# Substitutions in a nanobody against a CopG-like protein

The target is a CopG-like ribbon-helix-helix domain-containing protein from Leptolyngbyaceae.

Target sequence: MAKRINVTLSDPYHADLQRWAETRGEPLATFATYLLKLAIDEARRAGEIPPEPVPEKTTGKTTKSKGRSTKR

Starting nanobody, numbered sequentially along the chain: EVQLVESGGGLVQAGGSLRLSCAASGFTIPPHRMTWYRQAPGKEREWVAAIFKDGETYYADSVKGRFTISRDNSKNTVYLQMNSLKPEDTAVYYCNVEVLRRGFRIESYWGQGTQVTVSS

All structures and binding effects described here are computed, not measured.

## Design 1

When Glu98Phe and Ile106Tyr enter the binder's CDR3, predicted affinity falls. Glu98 originally forms a salt bridge with target Arg24 and a hydrogen bond with target Tyr34, while Ile106 rests against target Leu38. The variant has no reliable binding geometry. Phenylalanine can make neither polar interaction, a plausible cost, though the bulkier Tyr106 may contribute. The starting design remains the running best until a variant improves on it.

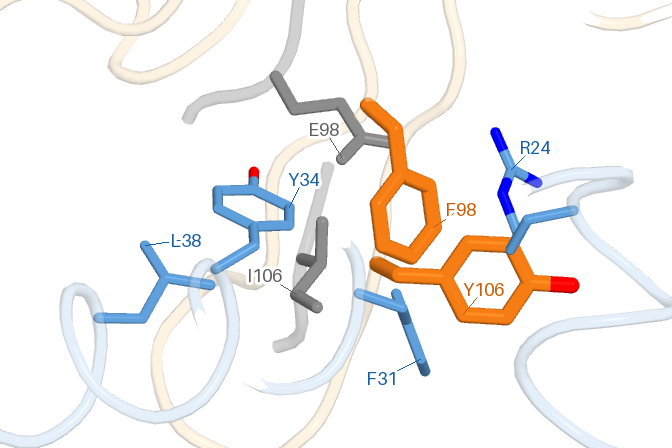
Glu98Phe and Ile106Tyr, with old side chains gray, new ones orange, and target Arg24, Phe31, Tyr34 and Leu38 blue. Only one of the repeated predictions is pictured each time, with dashes for its possible hydrogen bonds; the text counts only contacts that most of the models share.

## Design 2

For Arg33Ser with Phe104Ala, the prediction is reduced binding. In CDR1, Arg33 pairs with target Glu26 and lies against Tyr34, though close to the like charge of target Arg24. In CDR3, Phe104 covers target Leu38 and Ala39. Both substitutions remove much of a contacting side chain, which may be why the variant cannot be placed with confidence.

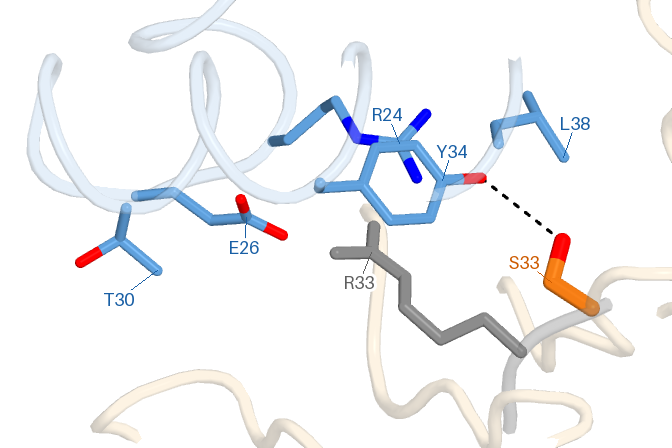
Arg33Ser beside target Arg24, Glu26, Thr30, Tyr34 and Leu38.

## Design 3

The variant carrying Arg33Leu and Phe104Val is predicted to bind less strongly than the running best. Its position on the target is again uncertain. Medium-sized aliphatic groups apparently do not make up for the salt bridge to target Glu26 and the aromatic cover over Leu38 and Ala39.

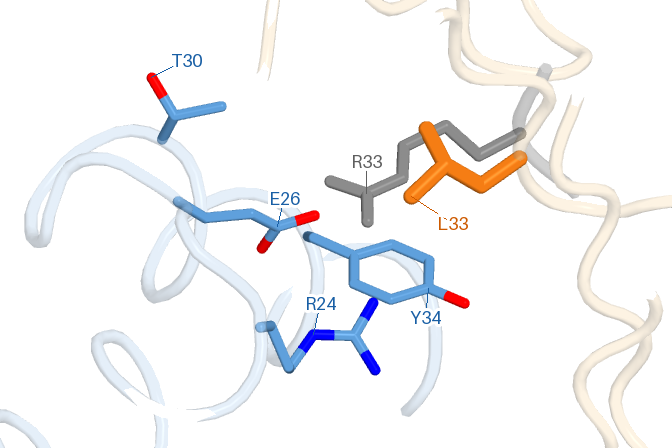
Arg33Leu beside target Arg24, Glu26, Thr30 and Tyr34.

## Design 4

With Phe52Tyr in CDR2 and Leu100Val in CDR3, predicted affinity holds. Tyr52 lies against target Tyr34 and Lys37 as phenylalanine does, and Val100 keeps the contact with target Leu38, although binder Tyr58 loses touch with target Thr30. These conservative substitutions seem to preserve the packing without adding to it, and neither is kept.

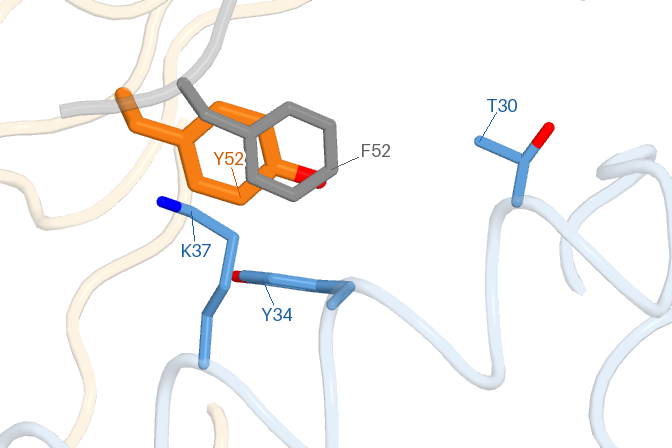
Phe52Tyr with target Thr30, Tyr34 and Lys37.

## Design 5

Glu56Asp and Glu98Leu come next, and the computed result is weaker binding. No dependable complex emerges. Glu56, in CDR2, normally pairs with target Lys37, and aspartate offers that charge with less reach. Leucine removes the charge facing target Arg24 altogether. Either change could account for the loss.

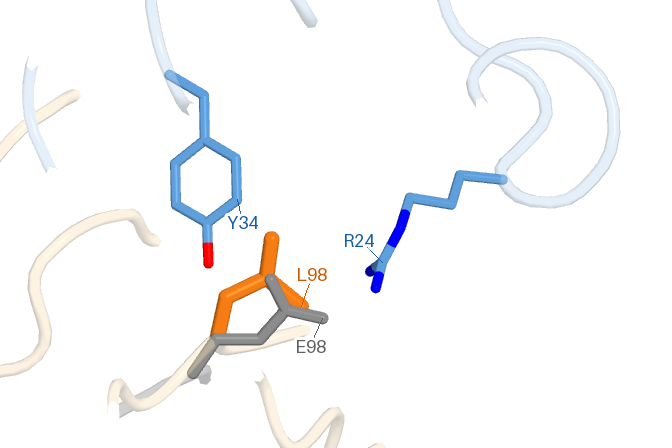
Glu98Leu with target Arg24 and Tyr34.

## Design 6

A binder with Phe52Leu and Phe104Ile is expected to bind less strongly than the running best. The original rings meet target Tyr34 and Lys37, and Leu38 and Ala39, respectively. Their replacements are still nonpolar, yet the binding mode is unresolved, suggesting that size or shape matters at one or both sites.

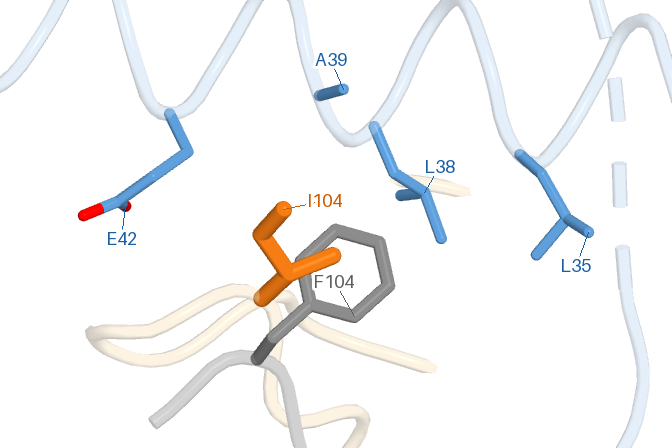
Phe104Ile with target Leu35, Leu38, Ala39 and Glu42.

## Design 7

Introducing His32Lys and Glu56Leu lowers predicted affinity. His32, in CDR1, sits against target Leu38 and Asp41. A lysine might in principle pair with that aspartate, but the modelled complex is too uncertain to show it. Leu56 meanwhile gives up a salt bridge to target Lys37, a possible source of the decline.

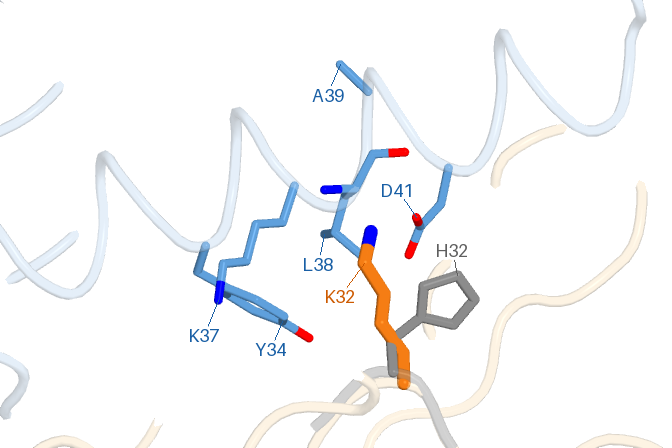
His32Lys, with the variant laid onto the earlier design's pose, near target Tyr34, Lys37, Leu38, Ala39 and Asp41.

## Design 8

For Tyr58Trp with Phe104Tyr, the prediction is essentially unchanged binding. In CDR2, Tyr58 touches only target Thr30, whereas tryptophan also reaches Thr33, Tyr34 and Lys37. Tyr104 keeps target Ala39 but trades Leu38 for Glu42, and binder Trp47 gains a hydrogen bond between its backbone and that of target Gly25. The broader contact brings no net benefit, and the pair is set aside.

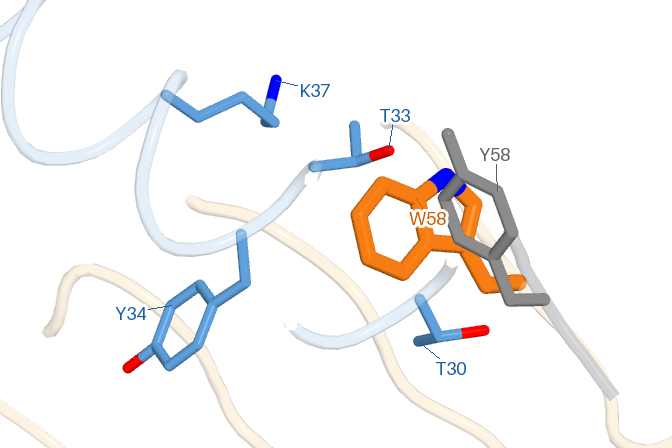
Tyr58Trp with target Thr30, Thr33, Tyr34 and Lys37.

## Design 9

The Glu98Asp and Leu100Phe variant is modelled to bind about as strongly as the running best. Asp98 retains the salt bridge to target Arg24 but no longer reaches Tyr34. Phe100 extends from target Leu38 to Tyr34 and Leu35. Elsewhere, binder Phe52 gains target Thr30 and Thr33, binder Phe104 exchanges target Leu38 for Trp20, and binder His32 loses its contacts. Gains and losses may cancel, and neither substitution is kept.

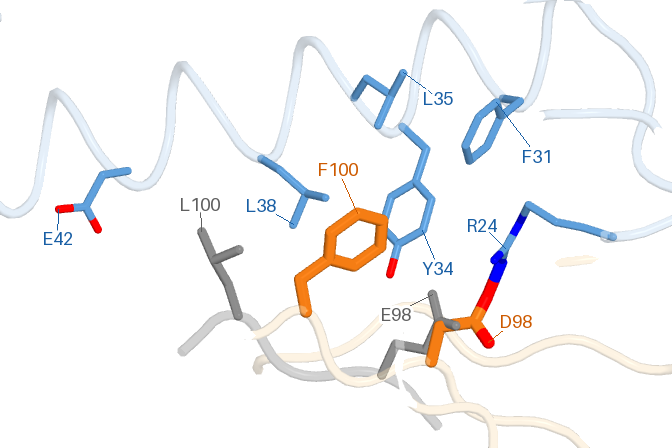
Glu98Asp and Leu100Phe among target Arg24, Phe31, Tyr34, Leu35, Leu38 and Glu42.

## Design 10

When Arg33Gly accompanies Glu98Asp, predicted affinity drops. The variant finds no well-defined placement. Since Asp98 is tolerated alongside Phe100, suspicion falls on glycine, which has no side chain to offer target Glu26 or Tyr34. However, Asp98 may also cost more without Phe100 to compensate.

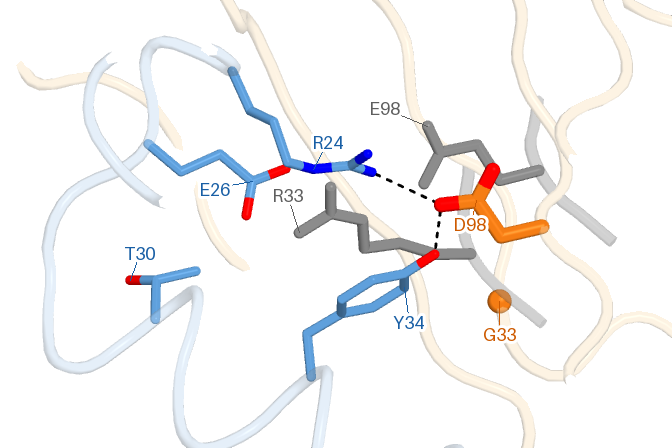
Glu98Asp and Arg33Gly with target Arg24, Glu26, Thr30 and Tyr34.

## Design 11

Ile29Ser and Tyr58Phe come next, and the computed result is stronger binding. Lacking the hydroxyl, Phe58 rests against target Thr33 as well as Thr30, and a plain ring may suit the threonine methyl groups. Position 29, in CDR1, makes no persistent target contact before or after, though an indirect effect on the loop is possible. Both substitutions pass into the new running best.

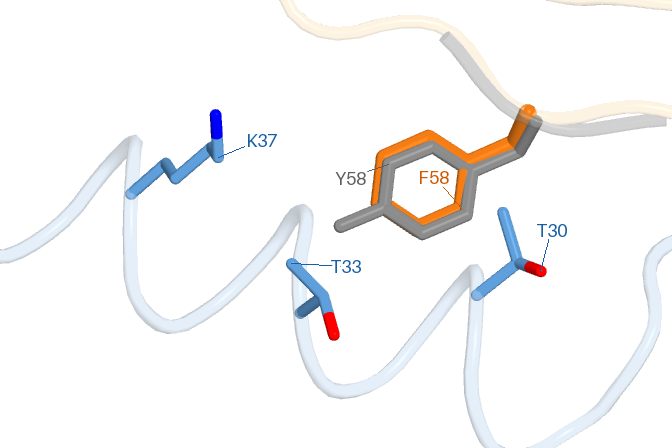
Tyr58Phe with target Thr30, Thr33 and Lys37.

## Design 12

A binder with Phe52Asp and Asp54Gln is predicted to bind about as well as the running best. The salt bridge to target Lys37 shifts within CDR2 from position 54 to Asp52, while Gln54 only grazes target Lys37 and Asp41. The relocated charge may offset the loss of ring packing against target Tyr34. The running best is unchanged.

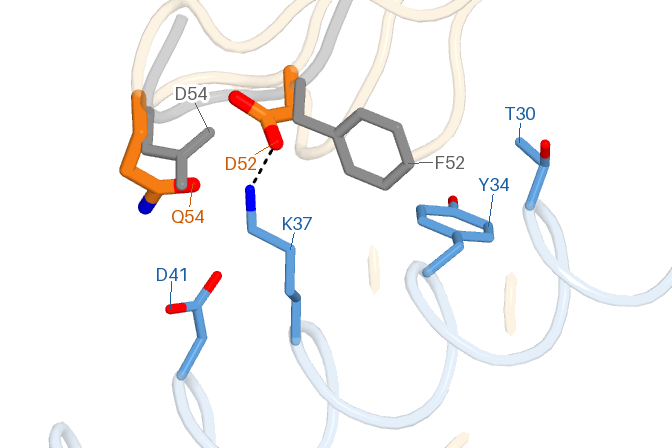
Phe52Asp and Asp54Gln with target Thr30, Tyr34, Lys37 and Asp41.

## Design 13

With Arg33Trp and Arg101Lys in the binder, predicted affinity rises sharply. Trp33 replaces the salt bridge to target Glu26 with a hydrogen bond and lays its ring against Glu26, Thr30 and Tyr34. It also removes a positive charge near target Arg24. Binder Phe52 gains target Leu38 and Asp41, and binder Trp47 gains Gly25, while binder His32 and Glu98 lose packing against target Asp41 and Tyr34, respectively.

Position 101, in CDR3, has no lasting target contact in either form, so tryptophan is the likelier cause, apparently combining broad packing with relief from repulsion. Both substitutions are carried forward.

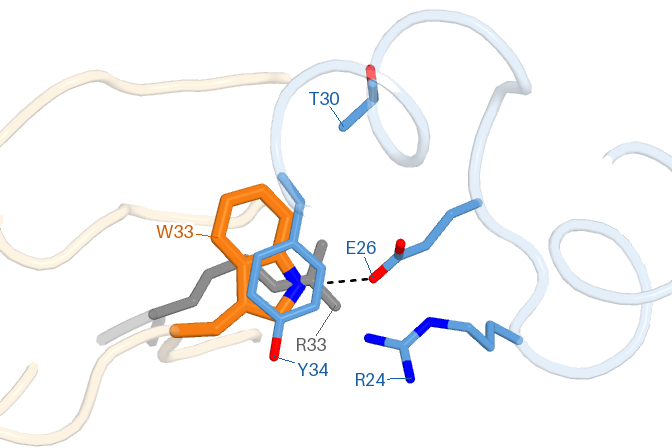
Arg33Trp beside target Arg24, Glu26, Thr30 and Tyr34.

## Design 14

For Phe52Asp with Ile106Tyr, the prediction is greatly reduced binding. No trustworthy arrangement is found. Phe52 now spans target Tyr34, Lys37, Leu38 and Asp41, so there may be more to lose than in design 12, and this time Asp52 adds a charge beside binder Asp54. Tyr106 could also disturb the fit against target Leu38.

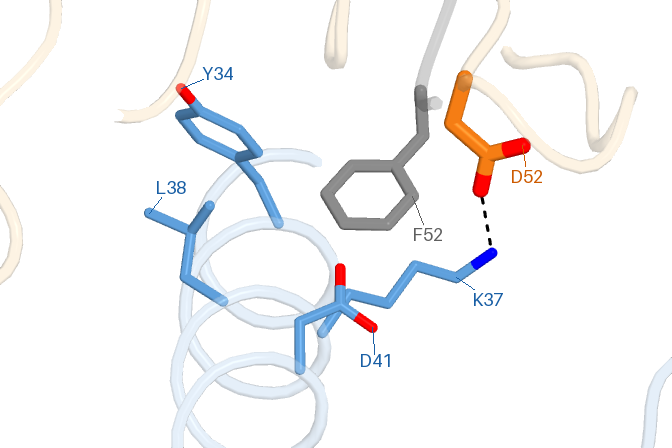
Phe52Asp with target Tyr34, Lys37, Leu38 and Asp41.

## Design 15

The Trp33Tyr and Phe58Ala variant is expected to bind less strongly than the running best. Tyr33 preserves the hydrogen bond to target Glu26 and the contact with Tyr34, but misses Thr30. Ala58 only brushes that threonine and loses target Thr33. Binder Phe52 trades target Leu38 and Asp41 for Thr33, and binder Lys53 loses its salt bridge to Asp41. Thinner cover around target Thr30 plausibly contributes to the decline.

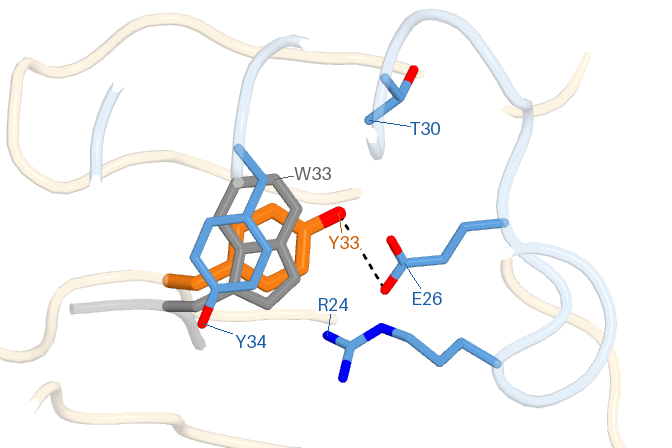
Trp33Tyr beside target Arg24, Glu26, Thr30 and Tyr34.

## Design 16

Introducing Phe58Ser and Phe104Met lowers predicted affinity steeply. Ser58 touches and hydrogen-bonds to target Thr30 but leaves Thr33. Met104 keeps target Leu38 and Ala39 and adds Glu42. Elsewhere, binder Trp33 loses packing against target Glu26, and binder Arg102 approaches the like charge of target Arg45. A small polar group and a flexible chain seem to be a poor exchange for the rigid rings, even with most contacts preserved.

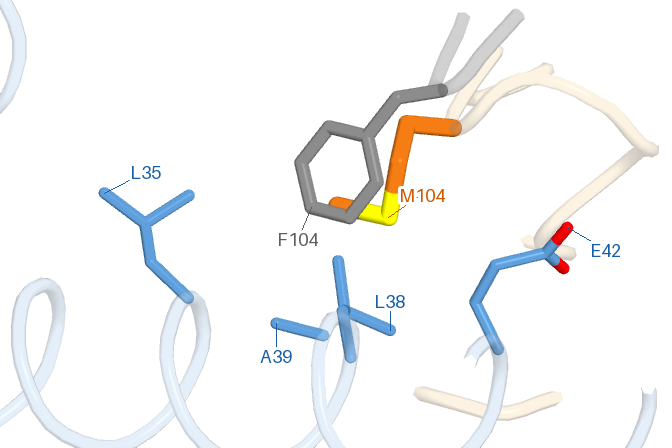
Phe104Met with target Leu35, Leu38, Ala39 and Glu42.

## Design 17

For Phe52Ile with Leu100Gln, the computed result is much weaker binding. The variant cannot be positioned reliably. Isoleucine puts a branched chain where a flat ring meets the target helix, and glutamine puts a polar amide where leucine touches target Leu38 and Glu42. Either could spoil the nonpolar packing around Leu38.

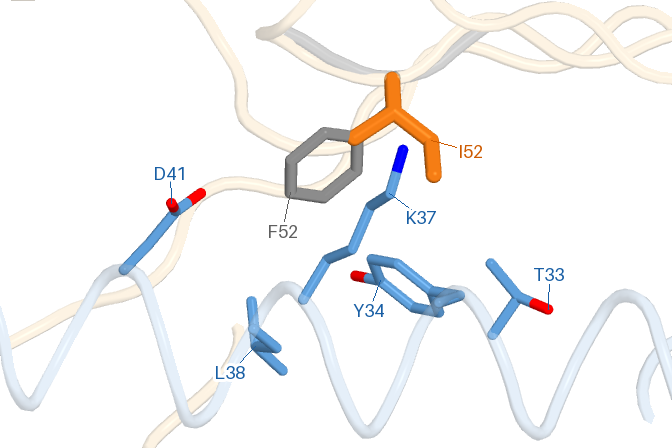
Phe52Ile with target Thr33, Tyr34, Lys37, Leu38 and Asp41.

## Design 18

A binder with Lys53Ser and Glu98Leu is predicted to bind far less strongly than the running best. Ser53, in CDR2, scarcely reaches target Asp41, with which lysine forms a salt bridge. Leu98 lies against target Arg24 and Tyr34 without glutamate's salt bridge or hydrogen bond. Binder Tyr37 and Asn96 gain contacts with Arg24, and binder Ile106 with target Trp20, but these apparently cannot replace the lost charge pairing.

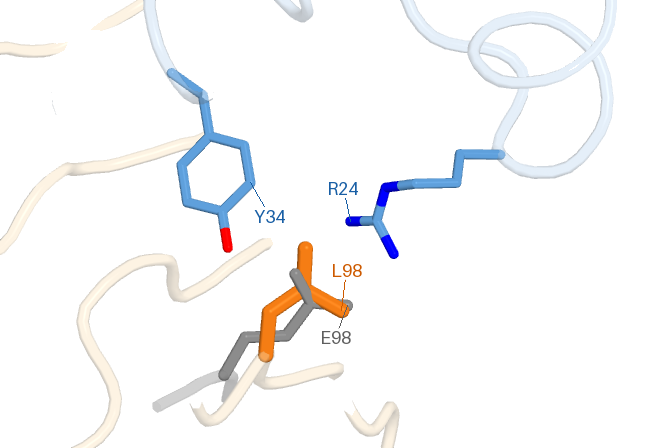
Glu98Leu with target Arg24 and Tyr34.

## What the target asks of a binder

The overall best is design 13, which carries Ile29Ser, Arg33Trp, Tyr58Phe and Arg101Lys. Its interface is confidently modelled, and it is predicted to bind far better than the starting nanobody.

Final sequence: EVQLVESGGGLVQAGGSLRLSCAASGFTSPPHWMTWYRQAPGKEREWVAAIFKDGETFYADSVKGRFTISRDNSKNTVYLQMNSLKPEDTAVYYCNVEVLKRGFRIESYWGQGTQVTVSS

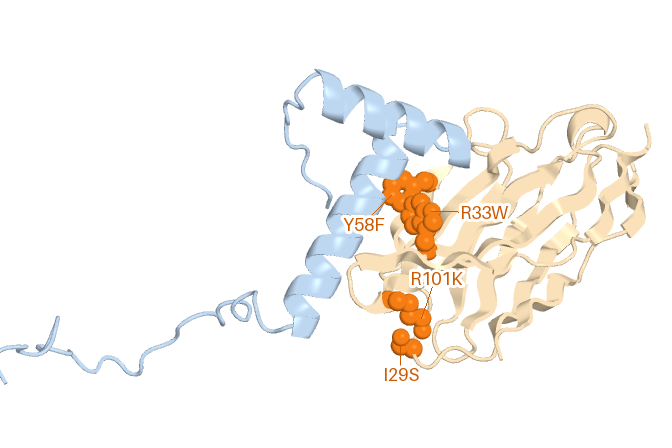
The final complex, with the target pale blue, the binder pale orange, and side chains that differ from the start as orange spheres.

The predictions favor aromatic and nonpolar cover over the target's helical face from Thr30 to Ala39. On the binder, this means tryptophan at 33, which also hydrogen-bonds to target Glu26, phenylalanines at 52, 58 and 104, and hydrophobic residues at 100 and 106 against target Leu38. Framework Trp47 covers the target's Gly25 to Pro27 loop, and framework Tyr37 hydrogen-bonds to the backbone of target Arg24.

Around this patch, they favor complementary charges: an acid at 98 for target Arg24, Asp54 and Glu56 for target Lys37, and Lys53 for target Asp41.

Because the substitutions come in pairs, individual preferences remain inferences. Other aromatic residues appear tolerable at 52, 58 and 104, as does Asp52 when paired with Gln54 in an earlier background. The predictions argue against a nonpolar residue at 98, aliphatic replacements for the rings at 52 and 104, and small side chains at 33 or 58.